Side-chain changes in a nanobody designed against a Cyprinodon variegatus galectin

The target was a galectin from Cyprinodon variegatus.

Target sequence: GGTRRLNLVCLKHFLSNVPFPPRFYVNLRHLHGIALHYNPRLCENTVVRNSLLDGQWGTEERGGAMPFQKGQPFTLTIICKECSFRILVNEMFAHCFTHRFFPLHNINILEIDGDIQLTSVSF

Starting nanobody, numbered sequentially along the chain: QVQLQESGGGLVQAGGSLRLSCVASGRTFSLNNFVWFRQAPGKERKFVAAIAAGQTNYAESVKGRFTISRDNAKNTVHLQMNSLKPEDTAVYYCHSQNSNSPPEYWGKGTQVTVSS

In silico complex, binder last:
């Protein structure tokens, strides 16, 4: 049980010539579901956090910081701690998400999609 | 400041039951996540059960035997432990946090001893 870090660096801001406000997500998942769905939604000015376990979306967690801005580069760090994922944006605390899925070592798949230009991903 | 106080531990025979409580005091109105962990001597601390955003999760080893619940009005979380086994012997720790704030809090633990 050590601490694991995921560093996601987006050095280019949201690019949007689309008629819809931008959004993206980062999924930390296991083979059959999503342990953390981290979903900044600029149109709603919120970051939605949830899980998909046993084919069911859990209760959405909302509120707190909205540190993402259209046209601004960012870094996103997700640290898997014993009790929760701790999420930092631009090196500052944004959220934590209490674990809903165990064992933690089975959370080994990263998915990223949406209205961003991703520059680098490191572990 | 927030403080967590566990209670309800003790000595019980195998097959018996105990009910643990974790009472949060201080500036607690924002706490929304509670987790129970346990640690046997010489072992790593292990997840037991969690309640967050109204959703409960359990370690496989305790499913069907343990039930976590929360009394939101009292900032109290309970762990009902039934059909106890000697393997459940451990110090049980309560953990809590608000998912939108940096601080996290741990209690001092309560000893549970299950004799065969």
């Amino acid at each position: 049980g050590g601490t694991r870090r995921l560093n996601l660096v987006c050095l280019k801001h949201f690019l949007s010539n689309v008629p819809f406000p931008p959004r993206f997500y980062v999924n930390l998942r296991h083979l059959h579901g999503i342990a953390l769905h981290y979903n900044p939604r600029l149109c709603e000015n919120t970051v939605v956090r949830n899980s998909l376990l046993d084919g069911q979306w859990g209760t959405e967690e909302r509120g707190g910081a909205m540190p993402f801005q259209k046209g601004q580069p960012f870094t996103l760090t997700i640290i898997c701690k014993e009790c929760s994922f701790r999420i930092l944006v631009n090196e500052m605390f944004a959220h934590c998400f209490t674990h809903r899925f165990f064992p933690l070592h089975n959370i080994n798949i990263l998915e990223i999609d949406g209205d961003i230009q991703l520059t680098s991903v490191s572990f | 400041q927030v403080q967590l106080q566990e209670s309800g531990g003790g000595l019980v025979q195998a097959g018996g039951s105990l009910r643990l409580s974790c009472v949060a005091s201080g500036r607690t109105f924002s706490l929304n996540n509670f987790v129970w962990f346990r640690q046997a001597p010489g072992k790593e601390r292990k997840f037991v059960a969690a309640i967050a955003a109204g959703q409960t999760n359990y370690a496989e080893s305790v499913k069907g035997r343990f039930t976590i619940s929360r009394d939101n009005a009292k900032n109290t979380v309970h762990l009902q432990m039934n059909s106890l086994k000697p393997e459940d012997t451990a110090v049980y720790y309560c953990h809590s946090q608000n998912s939108n704030s940096p601080p996290e809090y741990w209690g001092k633990g309560t000893q549970v001893t299950v004799s065969s």

All structures and outcomes described here were computed, and none was measured experimentally.

The first design, A52V/Q97L, changed Ala52 in CDR2, which rested against target Thr98, and Gln97 in CDR3, which hydrogen-bonded to target Ser84 and touched Cys96. Recognition of the target was predicted to improve, and this became the parent sequence. Val52 and Leu97 kept the Thr98 and Cys96 contacts, although the Ser84 bond was lost and binder Gln55 left target Arg100. Added nonpolar surface may have outweighed these losses.

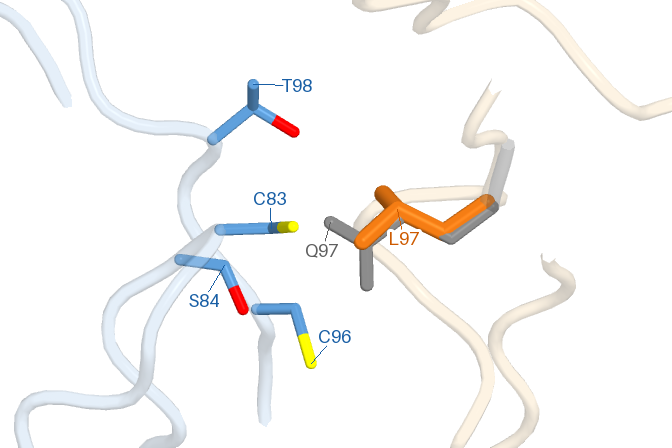
Q97L near target Cys83, Ser84, Cys96 and Thr98, with the old side chain in gray, the new one in orange and target residues in blue. Here and below, any dashes link polar atoms that lie close in one sampled model; a bond that most other predictions lack is treated as absent in the text.

N33D changed Asn33 in CDR1, which lay against target Thr98 and hydrogen-bonded to it. The variant was predicted to be a far worse binder than the parent sequence. It could not be placed reliably. Aspartate cannot donate a side-chain hydrogen bond as asparagine does, and its charge was probably unwelcome near target Glu61.

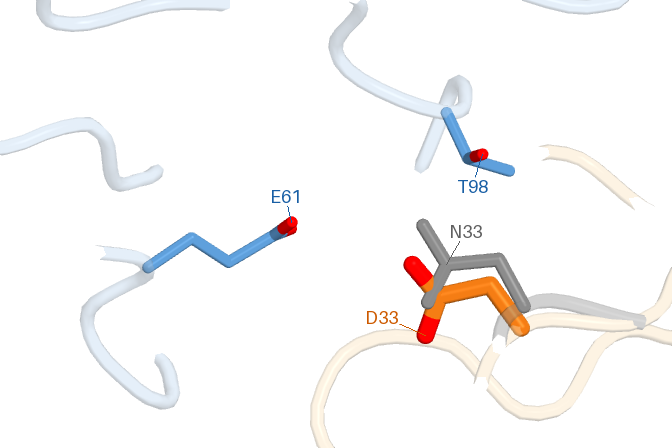
N33D overlaid on the parent pose, with target Glu61 and Thr98.

In A53S/L97E/N98D/S101Y, Ala53 had contacted target Thr59 and Glu61, Leu97 had met Cys96, Ser101 had grazed Phe93 and Cys96, and Asn98 had no stable partner. Under these changes, modelled binding was much worse. No dependable complex emerged, perhaps partly because a charge replaced a nonpolar contact with Cys96.

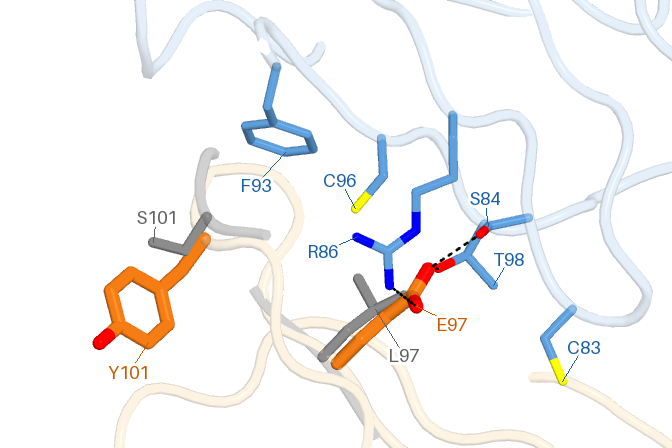
L97E and S101Y with target Cys83, Arg86, Phe93 and Cys96.

H95R/P102L changed two CDR3 residues: His95 touched target Cys83, while Pro102 lay against Phe93 and hydrogen-bonded through its backbone to Arg86. The prediction was sharply reduced binding. The pose was uncertain; arginine may have crowded Cys83, or the loop may have needed proline's rigidity.

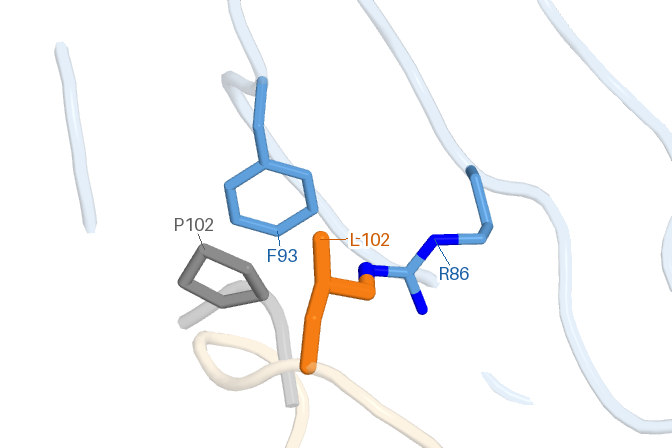
P102L with target Arg86 and Phe93.

Q55E/H95L replaced Gln55, which hydrogen-bonded to the backbone of target Thr59, and His95, which lay beside target Cys83. The model expected binding to fall steeply. No reliable pose was found. Glutamate cannot donate to a backbone carbonyl, a possible cause that could not be separated from the leucine.

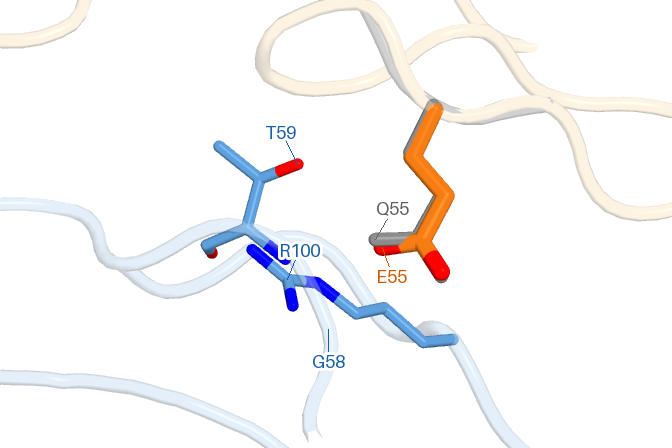
Q55E overlaid on the parent pose, with target Gly58, Thr59 and Arg100.

In V35P/S99G/N100S/P102I, Val35 had brushed target Thr98, and Ser99 had hydrogen-bonded to Glu61 and, backbone to backbone, to Cys96. Asn100 had bonded to target Arg49 and touched Gly64, and Pro102 had met Arg86 and Phe93. Recognition was predicted to deteriorate greatly. Placement became unreliable, plausibly because glycine and the loss of proline loosened CDR3 while serine fell short of Arg49.

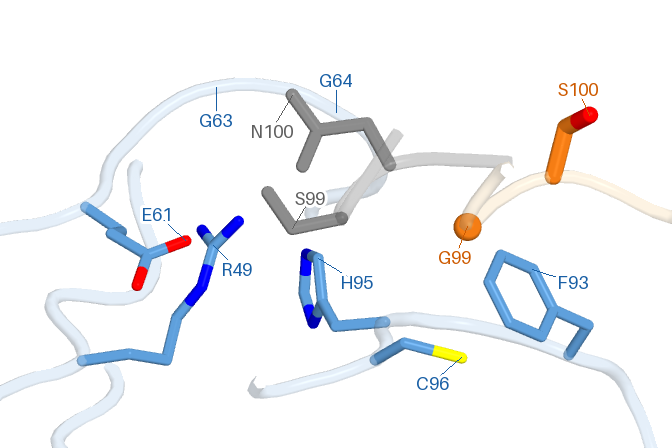
N100S and S99G overlaid on the parent pose, with target Arg49, Glu61, Gly64 and Cys96.

Q55H/L97S changed the side chains that bonded to target Thr59 and covered Cys96, respectively. This variant was computed to be a much poorer binder than the parent sequence. Its position on the target was unresolved. Serine offers little nonpolar surface, and histidine may not reproduce glutamine's bonding geometry.

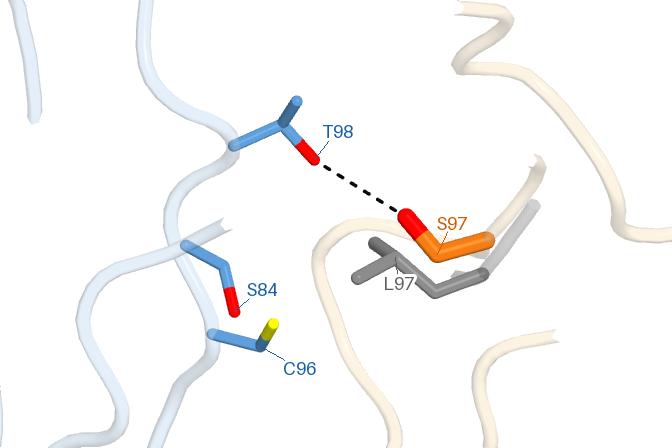
L97S with target Ser84, Cys96 and Thr98.

N98H/S99P replaced Asn98, which had no lasting target contact, and Ser99, which bonded to target Glu61 and Cys96. Predicted binding was better, and the design became the parent sequence. His98 also lacked a partner, while Pro99 lay against Glu61 and retained the backbone bond to Cys96. Binder Asn33 gained a hydrogen bond to Glu61, and Asn100 reached target Gly63. Proline may have stiffened the loop in a suitable shape, although its effect was not isolated.

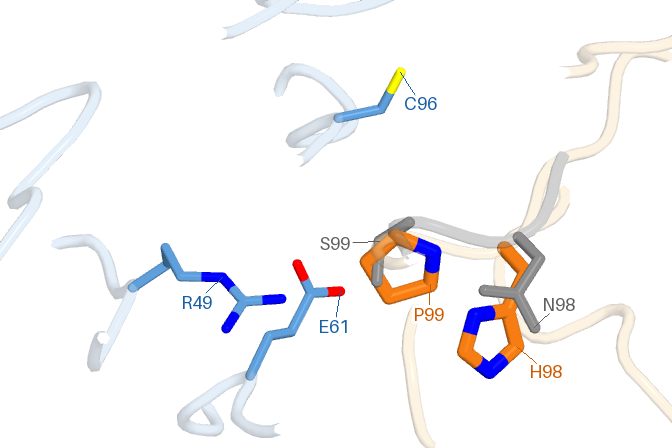
S99P and N98H with target Arg49, Glu61 and Cys96.

A50T changed a CDR2 alanine that made no consistent target contact. The prediction was enhanced binding, and the change was carried forward. Thr50 only skimmed target Thr98 and His99, but binder Gln55 and Asn57 engaged target Arg100, at the cost of some contact with Thr59. The benefit therefore seemed indirect, perhaps a small repositioning of CDR2.

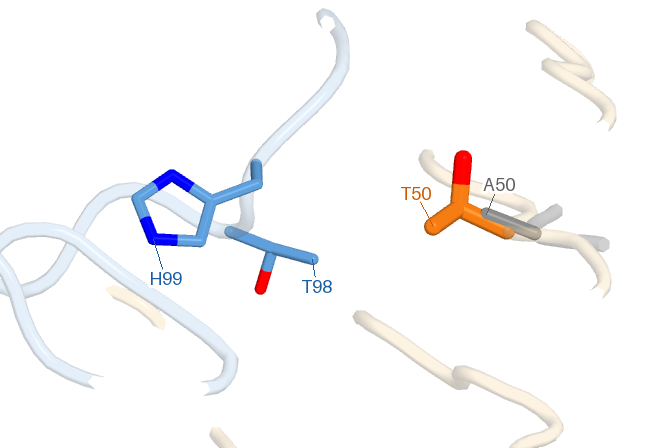
A50T with target Thr98 and His99.

In N33Y/L97I/P99A/N100S, Asn33 had bonded to target Glu61 and Thr98, Leu97 and Pro99 had met Cys96, and Asn100 had bonded to Arg49 and the Arg62 backbone. The model expected binding to drop substantially. No trustworthy pose resulted, possibly because both hydrogen-bonding asparagines were removed at once.

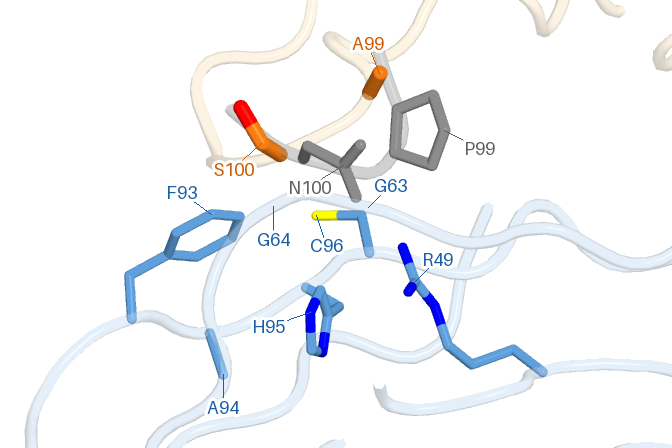
N100S and P99A overlaid on the parent pose, with target Arg49, Gly64 and Cys96.

T56P/P103D changed one residue each in CDR2 and CDR3, neither in steady contact with the target. Recognition was predicted to deteriorate markedly. The new residues also lacked partners, but binder Gln55 and Asn57 lost target Arg100, while Ala53 settled against Thr59. A proline between residues 55 and 57 may have distorted their backbone.

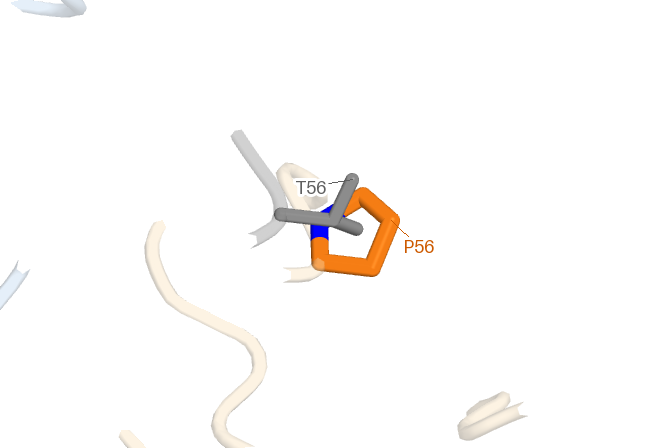
T56P, with no target residue close enough to be drawn.

In Q55R/N57F/S101G/E104D, Gln55 had bonded to target Thr59 and Arg100, Asn57 had touched Arg100, Ser101 had skimmed Phe93 and Cys96, and Glu104 had formed a salt bridge with Lys81. The variant was predicted to bind far less well than the parent sequence. Its placement was uncertain, and repulsion between the new arginine and target Arg100 was one plausible cause.

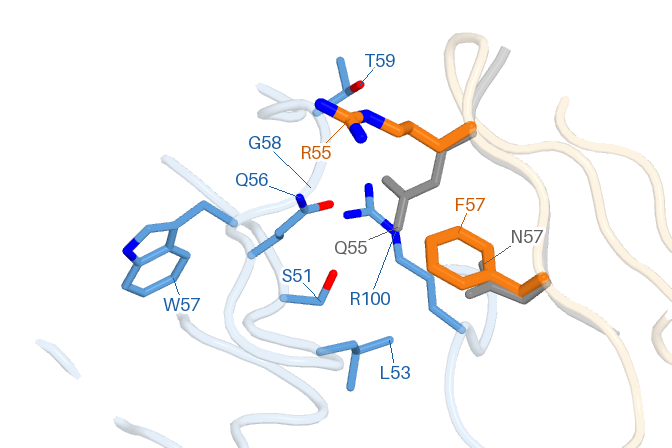
Q55R and N57F with target Leu53, Thr59 and Arg100.

V35L/L97N/P99F/N100Y changed Val35, at the edge of target Thr98, and the CDR3 residues that met target Cys96, Glu61 and Arg49. Modelled binding was far worse. No convincing complex formed, perhaps because two aromatic rings were too bulky for this closely fitted stretch.

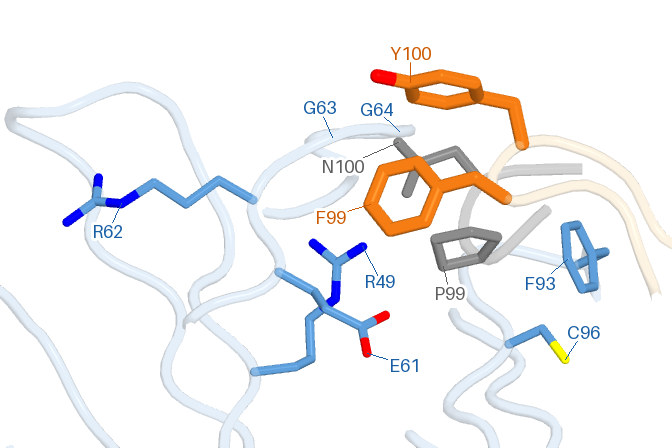
N100Y and P99F with target Arg49, Glu61, Gly64 and Cys96.

In V35I/T50M/V52W/E104Q, Val35 and Thr50 had lightly touched target Thr98, Val52 had rested on it, and Glu104 had paired with Lys81. The prediction was greatly reduced binding. The nanobody could not be positioned reliably; three larger side chains probably overfilled the space around Thr98.

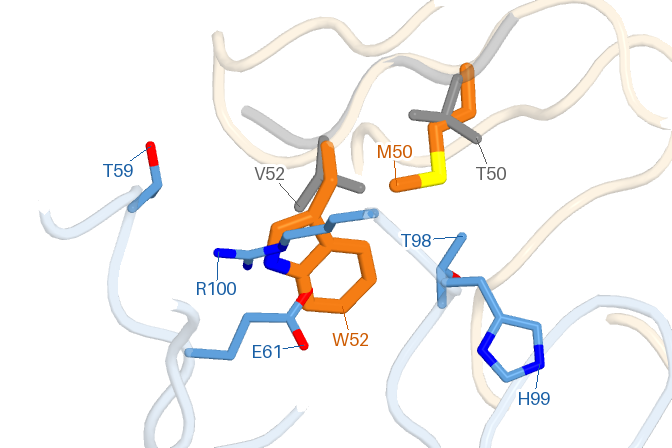
V52W and T50M overlaid on the parent pose, with target Thr59, Thr98 and His99.

In N33M/N57V/L97E/P102I, Asn33 had bonded to target Glu61 and Thr98, while Asn57, Leu97 and Pro102 had lain against Arg100, Cys96 and Phe93, respectively. The model expected binding to fall a long way. The pose was again doubtful. Methionine cannot replace the amide's hydrogen bonds, and glutamate seemed ill suited to Cys96.

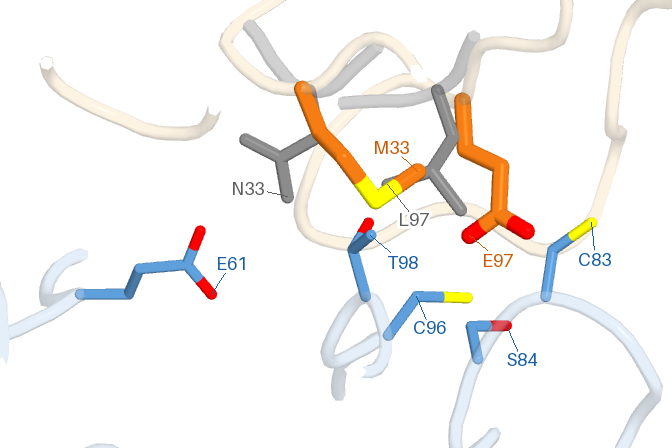
L97E and N33M overlaid on the parent pose, with target Glu61, Cys96 and Thr98.

Q55V/N57H replaced Gln55, bonded to target Thr59 and Arg100, and Asn57, which leaned on Arg100. Recognition was predicted to deteriorate. His57 kept the Arg100 contact, but Val55 only grazed Thr59, which suggested that the loss of glutamine's hydrogen bonds was the main cost.

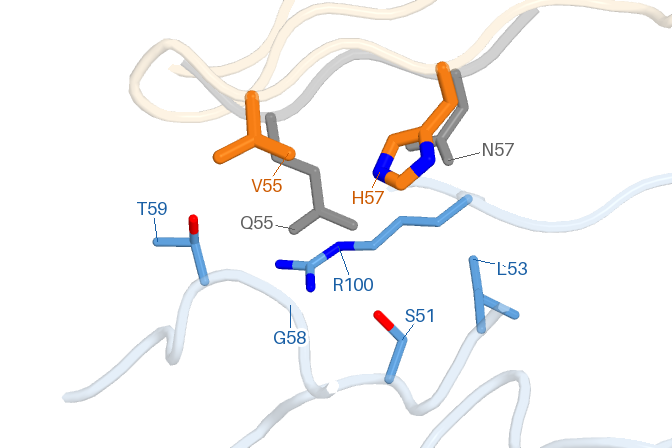
Q55V and N57H with target Leu53, Thr59 and Arg100.

In F29D/A53G/H95G/P103D, Ala53 had brushed target Thr59 and His95 had touched Cys83, while Phe29 and Pro103 had no regular partners. The variant was predicted to be a better binder than the parent sequence and was kept. Gly53 still brushed Thr59, and Gly95 and both aspartates made no steady contact. Binder Val52 gained packing and a backbone hydrogen bond with Thr59, and Leu97 reached Cys83, although contacts with target Arg62, Glu82 and Arg100 were lost or reduced. The glycines may have let their neighbors settle closer, but no change was isolated. The presence of P103D here made T56P the likelier cause of the earlier decline.

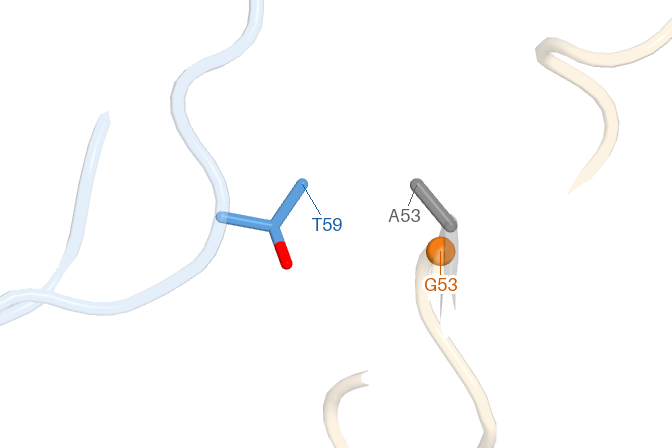
A53G with target Thr59.

The best design carried F29D/A50T/A52V/A53G/H95G/Q97L/N98H/S99P/P103D. It had a confidently modelled interface and was predicted to bind far better than the starting nanobody.

Final sequence: QVQLQESGGGLVQAGGSLRLSCVASGRTDSLNNFVWFRQAPGKERKFVATIVGGQTNYAESVKGRFTISRDNAKNTVHLQMNSLKPEDTAVYYCGSLHPNSPDEYWGKGTQVTVSS

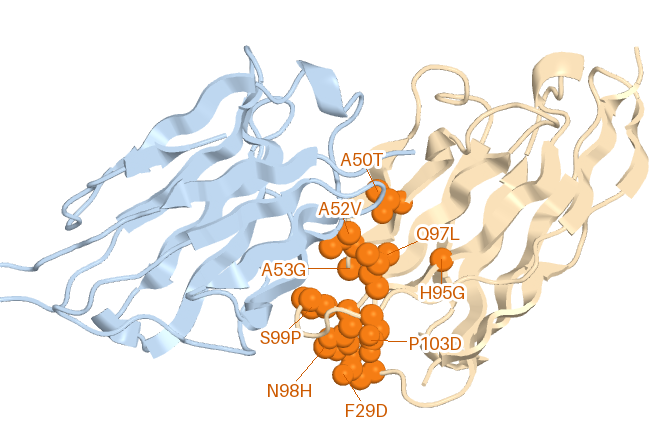
The final complex, with the target in pale blue, the binder in pale orange and side chains that differ from the start as orange spheres.

Overall, the predictions favored a CDR3 fitted along target Cys96, with nonpolar Leu97 covering Cys83 and Cys96, Pro99 pairing backbones with Cys96, and Pro102 against Phe93. They favored neutral amides at binder Asn33, for target Glu61 and Thr98, at Gln55, for Thr59 and Arg100, and at Asn100, for Arg49. Modest side chains such as Thr50 and Val52 suited the area around target Thr98, and Asn57 lay against Arg100. In the framework, which was not varied, Phe37 and Trp106 met target Cys83, Phe47 met Phe102, and Arg45 formed a salt bridge with Glu82.

The clearest change to avoid was aspartate at binder position 33. Bulk at 50, 52, 99 or 100, charged or small polar residues at 97, proline at 56, and replacement of Gln55 or Pro102 were also disfavored, though only in designs with several changes.